# A helical minibinder against a DksA/TraR zinc finger protein

The target is a zinc finger DksA/TraR C4-type domain-containing protein from Candidatus Woykebacteria, or possibly one domain of it.

Target sequence: MEITKLEKELLSEKENLENQLSAYKREDPYASFDREPSAAVEDSVTETEGHDRIMATRLELKQRLLEVSAALNKIESGKFGFCEKCGQKIRTERLEVLPTARFCLECKGNLRH

Starting binder, 63 residues: NPPSTPAARQYAARLRRRIRRLIRKLIGKPPPGFMAEVEALLESMNDDIIDEIIQMIADHVAQ

This is the structural model for those sequences.
């Protein structure tokens, strides 16, 4: 497993997430309320539905950005690839698919509470 | 089933790409039906299914 390759992918994903979050902030109907009026008539229900979908998407992007950033911090601190609960190495195959994985398979299964 | 957002679709696409890359790296050309089974599991889009797919790959490599 090449950590430098995974780091480059995580940095690219972080930049992409940051760009998307910036674009969603600009596209929010409430944040852009004083934009020039369009010729299309839109009612308040349509604007509220657009705002709700944008807010849901932004929340998911923010959560993903937090996960990517945490994985990058682990790389910088030399802690990448170790389970946060038991300290065991996470499987290489799991990290190649989920470089943001925080727990080994066994500890993840025990998080039922 | 939670609604599919653009963010969730992007995550799914990135995840699918990484899984295909891992399959190509470890298996090369997967047997018929293997990818269809992988895609069916990916519909749930949770970490438990991802680990099941990784186990499928590992089981095939051990053959």
């Amino acid at each position: 497993m090449e950590i430098t390759k995974l780091e480059k992918e995580l940095l690219s994903e972080k930049e992409n997430l940051e760009n998307q979050l910036s674009a969603y902030k600009r596209e929010d109907p409430y944040a852009s309320f004083d934009r020039e009026p369009s010729a299309a008539v839109e009612d308040s229900v349509t604007e509220t539905e657009g705002h709700d979908r944008i807010m849901a998407t932004r929340l998911e992007l923010k959560q993903r950005l937090l996960e990517v950033s945490a994985a990058l911090n682990k790389i910088e601190s030399g802690k990448f690839g170790f389970c946060e609960k038991c300290g065991q190495k996470i499987r290489t195959e799991r990290l190649e698919v989920l470089p943001t994985a925080r727990f080994c398979l066994e500890c993840k299964g025990n998080l039922r509470h | 089933n939670p609604p599919s957002t653009p963010a969730a679709r992007q995550y799914a696409a990135r995840l699918r790409r990484r899984i295909r890359r891992l399959i190509r790296k470890l298996i090369g050309k997967p047997p018929p039906g293997f990818m269809a089974e992988v895609e069916a599991l990916l519909e749930s889009m949770n970490d438990d299914i991802i680990d099941e797919i990784i186990q499928m790959i590992a089981d095939h490599v051990a053959q």

The site is largely helical, with a nonpolar patch (V97, L98, P99) amid charged residues. The binder's first helix lays I19 and L22 against target V97, while R14, R18, R21 and K25 form salt bridges to the target glutamates E9, E13 and E96. Its third helix brings I50 and I54 to the patch and pairs D51 with target R94 and K108.

All structures and outcomes here express how a predictive model sees the interface, and none is a laboratory measurement. Each mutant is compared with the parent sequence, the best design up to that point.

## 1. A58I

Replacing binder A58 with isoleucine is predicted to strengthen binding greatly. On the third helix, alanine only grazes target R91, whereas isoleucine rests against both R91 and E93. The larger side chain probably covers the hydrocarbon stems of these charged residues. This mutant becomes the parent sequence.

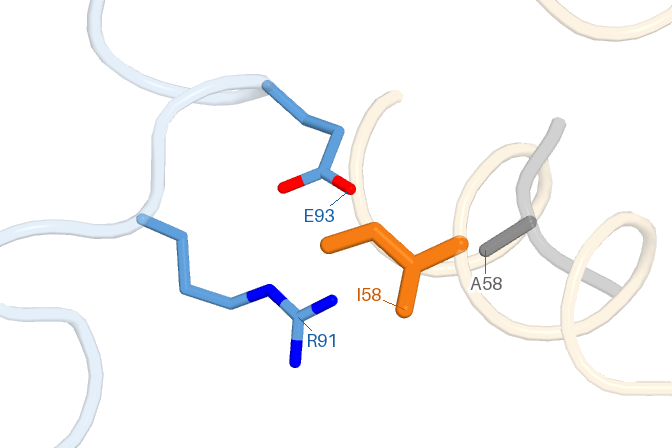
A58I beside target R91 and E93, with the old side chain gray, the new one orange and target residues blue. In every panel, a dashed line is a polar contact in that particular model; some don't hold up in repeat predictions, and the text doesn't count them.

## 2. A7R and I54M

With A7R and I54M together, computed binding goes down sharply. In the parent sequence, binder A7 meets target L61, and I54 nestles among target E93, R94, V97 and L98. The mutant cannot be placed reliably, so its contacts are unknown and neither replacement can be blamed alone. Both are dropped.

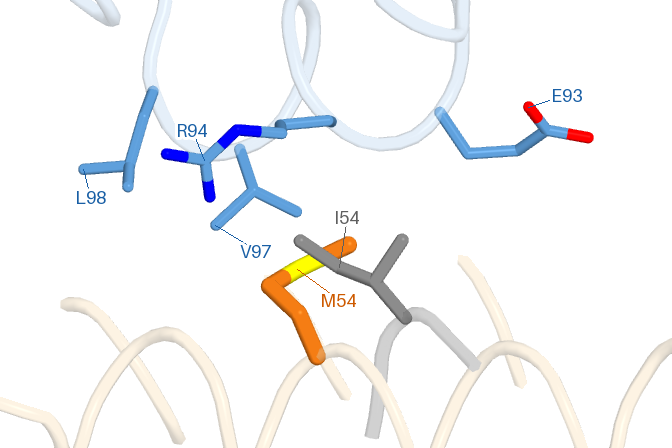
I54M with target E93, R94, V97 and L98.

## 3. A7E

A7E, early in the binder's first helix, leaves predicted binding about level. Glutamate keeps the contact with target L61, reaches Q20 and hydrogen-bonds to Y24, but binder T5 loses its hydrogen bond to target E60. Gain and loss may cancel, and alanine stays.

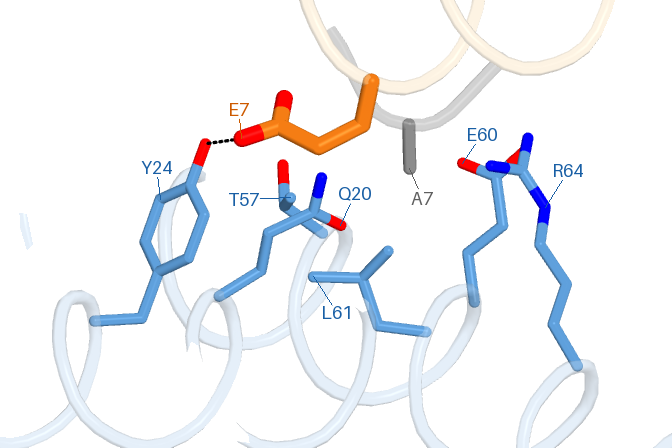
A7E among target Q20, Y24, E60 and L61.

## 4. I19Y

The first-helix replacement I19Y is predicted to weaken binding severely. Tyrosine still meets target V97, as isoleucine does, but binder I50 and D51 lose their packing against target L98 and K108, respectively. The bulky ring may keep the neighbouring helix from seating properly. Isoleucine is retained.

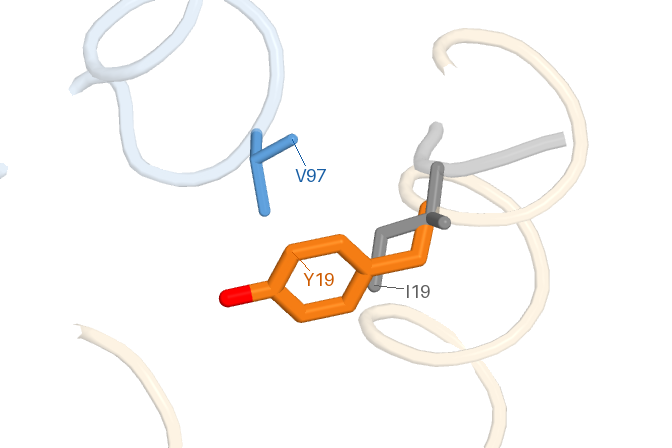
I19Y next to target V97.

## 5. L42M

Computed binding goes up with L42M, in the binder's second helix. Neither side chain holds a lasting contact with the target. Elsewhere, binder T5 and L15 gain contacts with target T57 and L98, respectively, while binder L22 leaves target V97. The benefit is presumably indirect, perhaps through a shift in how the helices fit together. M42 joins the parent sequence.

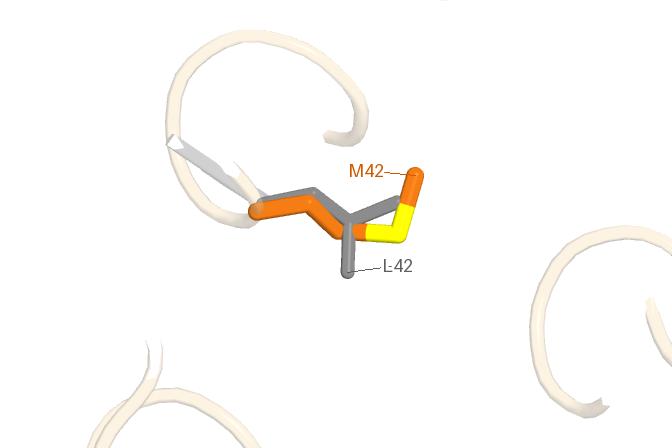
L42M, with no target residue near enough to draw.

## 6. I50F

Phenylalanine in place of binder I50 makes little difference to predicted binding. The ring gives up isoleucine's contact with target L98, but I54, one turn along the third helix, picks it up and may compensate. The replacement is not kept.

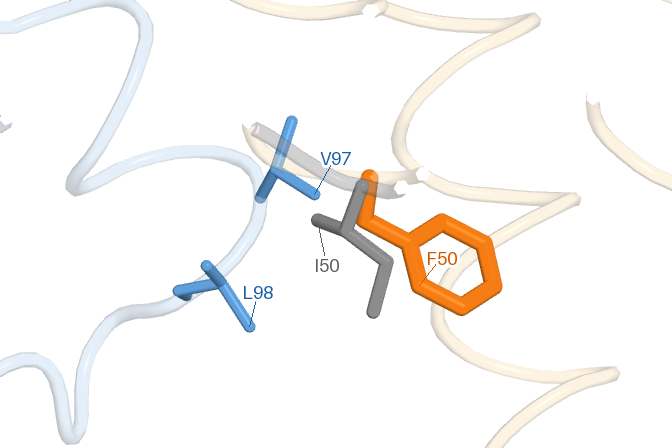
I50F with target V97 and L98.

## 7. D51Y and I54H

Combining D51Y and I54H on the third helix is predicted to weaken binding greatly. No dependable bound arrangement emerges. Tyrosine lacks the charge that pairs D51 with target R94 and K108, and histidine is more polar than the isoleucine lying against target V97. Either could be responsible, and the parent sequence stands.

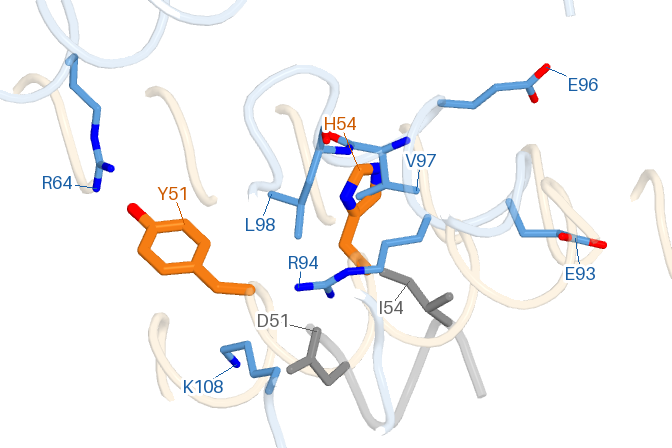
D51Y and I54H laid onto the parent sequence's pose, near target R94, V97 and K108.

## 8. I54A and I58V

When I54A accompanies I58V, computed binding falls steeply. The binder's two isoleucines lie along target R91, E93, R94 and V97, and shortening them plausibly leaves that surface poorly covered. The mutant's position on the target is too uncertain to confirm this, and both isoleucines remain.

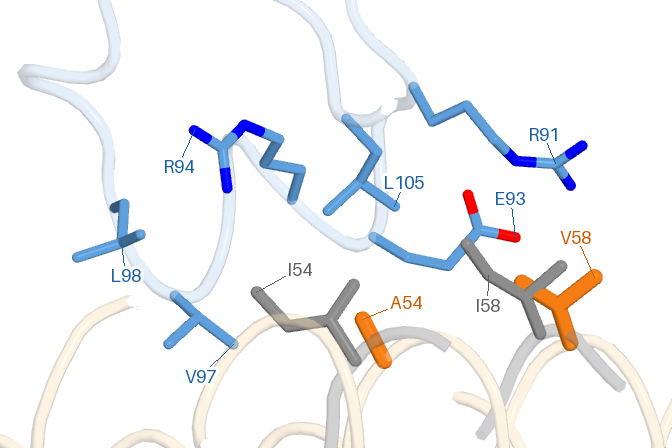
I54A and I58V superimposed on the parent sequence's pose, with target R91, E93, R94 and V97.

## 9. R18W and R21L

The first-helix pair R18W and R21L sends computed binding far down. In the parent sequence, R18 bridges to target E13 and leans on V97 and P99, while R21 pairs with target E9. The mutant has no trustworthy placement, but losing positive charge opposite these glutamates is a likely cause. It is set aside.

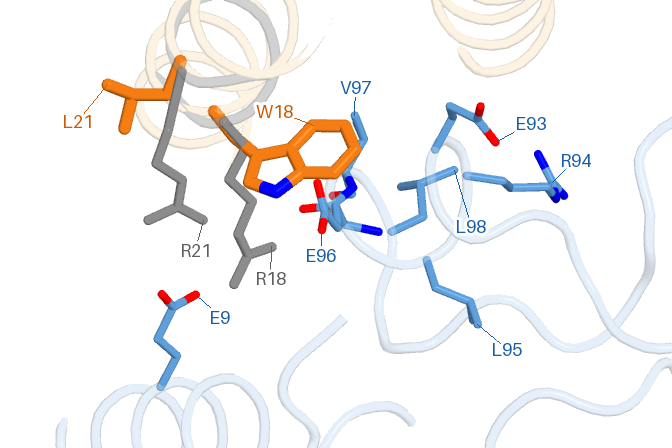
R18W and R21L overlaid on the parent sequence's pose, with target E9, E96 and V97.

## 10. D48Q

Predicted binding holds steady with D48Q. In the current parent sequence this third-helix aspartate only brushes target K108, and glutamine finds no regular partner. There seems to be little to lose here, and D48 stays.

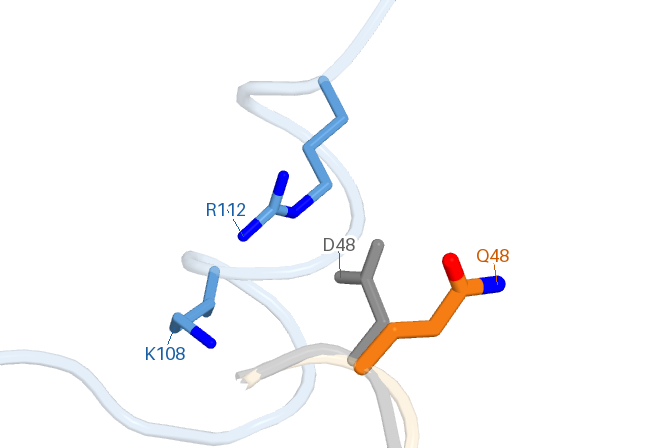
D48Q near target K108 and R112.

## 11. Q10L and I58Y

Q10L with I58Y is predicted to weaken binding markedly. Leucine cannot make the hydrogen bond from binder Q10 to target Q20. Tyrosine preserves the contacts with target R91 and E93, yet binder T5, A7 and L15 each lose a contact. The missing hydrogen bond, the larger ring or both may unsettle the first helix. Neither replacement is adopted.

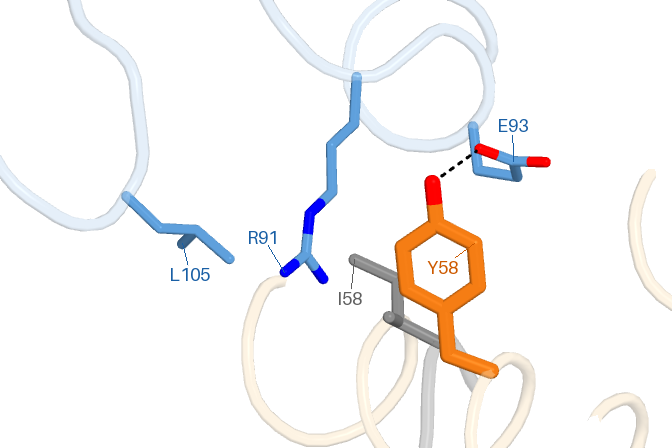
I58Y with target R91, E93 and L105.

## 12. L22P and K25E

A large drop in computed binding follows L22P and K25E. At binder position 22, proline keeps the contact with target E96 but loses E93, and it may distort the first helix. Glutamate at position 25 turns a salt bridge with target E96 into a meeting of like charges. Its new bridge to target K5 apparently cannot offset the damage, and the mutant is discarded.

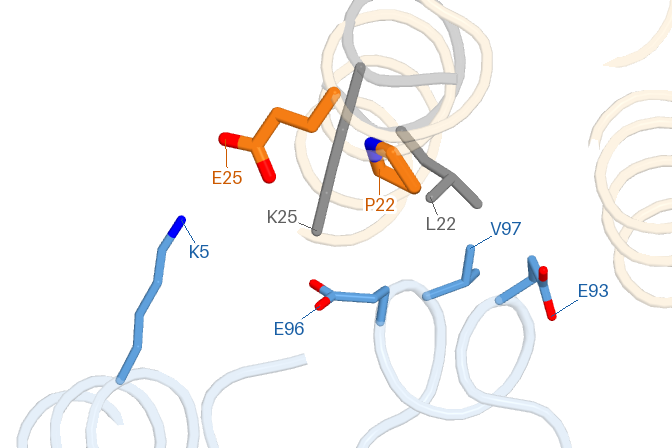
L22P and K25E with target K5, E93, E96 and V97.

## 13. A8R and L26A

A8R and L26A, at opposite ends of the first helix, leave computed binding essentially unchanged. Arginine converts a glancing contact with target E60 into a salt bridge, while alanine forfeits leucine's faint contact with target E93. The effects may be small or may offset each other. Neither is carried forward.

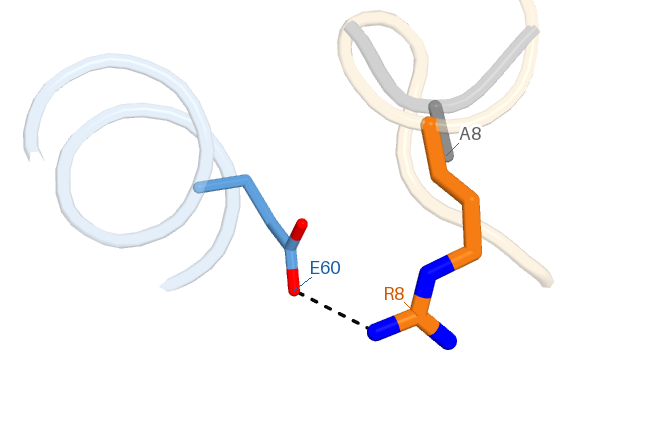
A8R beside target E60.

## 14. G33E

No appreciable change in binding is predicted for G33E. Neither glycine nor glutamate engages the target consistently from this second-helix position, which probably explains the tolerance. Glycine remains.

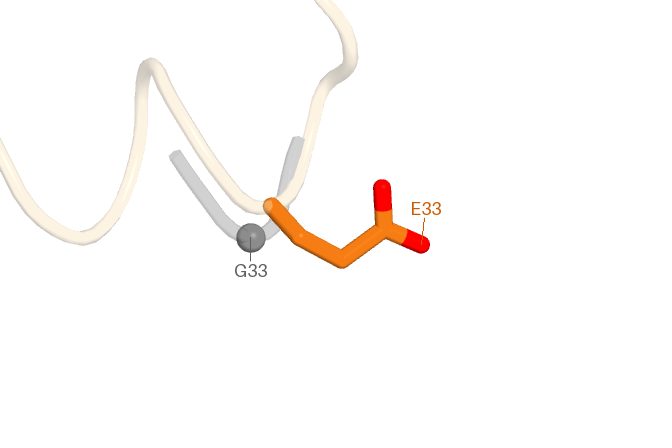
G33E, with no target residue close enough to show.

## 15. D47W

Computed binding goes down with D47W. This third-helix aspartate skims target K108, whereas tryptophan skims target R64. Such marginal contacts do not explain the decline, and the parent sequence keeps D47.

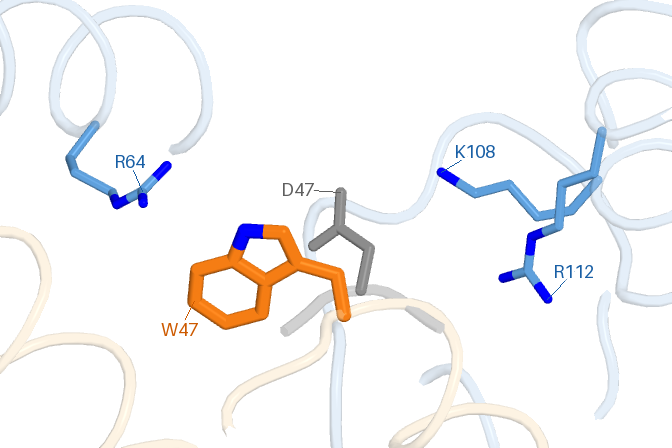
D47W with target R64, K108 and R112.

## 16. R14L and I50A

Together, R14L and I50A are predicted to strengthen binding. Leucine surrenders the salt bridge to target E13, while alanine still reaches target L98. Binder T5, L22 and D47 gain packing against target E60, V97 and L98, respectively, though binder A7, L15 and L22 lose other contacts. The binder may settle into a better fit, but neither replacement can be credited separately. Both are kept.

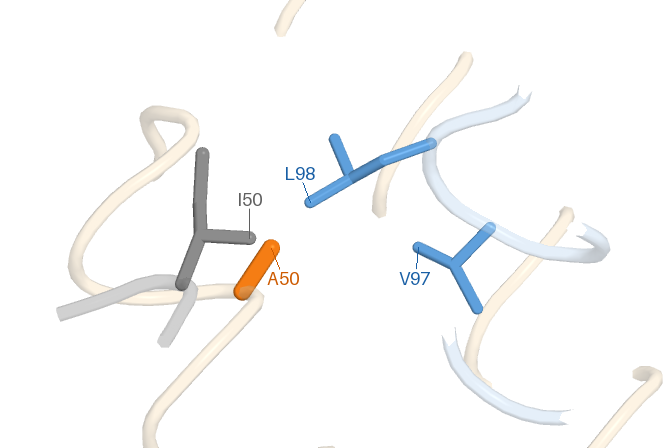
I50A beside target V97 and L98.

## What the target asks of a binder

The best design of the series carries R14L, L42M, I50A and A58I. Its interface is modelled with confidence, and its predicted binding is far stronger than that of the starting binder.

Final sequence: NPPSTPAARQYAALLRRRIRRLIRKLIGKPPPGFMAEVEALMESMNDDIADEIIQMIIDHVAQ

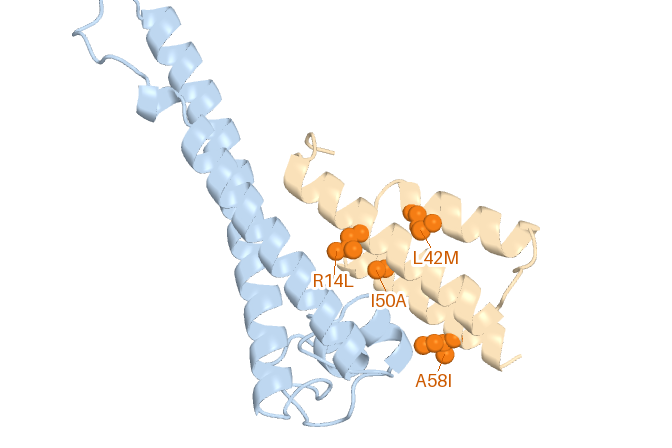
The final complex, with the target pale blue, the binder pale orange and side chains that differ from the start as orange spheres.

The predictions favor medium-sized aliphatic side chains at the heart of the interface: binder I19 and L22 on target V97, I54 across target E93, R94 and V97, and I58 against target R91 and E93. Single replacements support isoleucine over tyrosine at position 19 and over alanine at 58. Alanine suffices at binder position 50, at least alongside L14, and methionine is preferred to leucine at 42, away from the interface.

Around this core they favor complementary polar groups. Binder R18, R21 and K25 face target E13, E9 and E96, binder D51 pairs with target R94 and K108, and binder Q10 hydrogen-bonds to target Q20. The evidence for these positions, as for 22 and 54, comes from double mutants. Not every salt bridge is needed, since the best design does without that of binder R14.

The predictions argue against bulky rings at binder positions 19 and 47. With less certainty about each individual cause, they also disfavor replacing I54, putting proline in the first helix, and removing or reversing the charges at positions 18, 21, 25 and 51.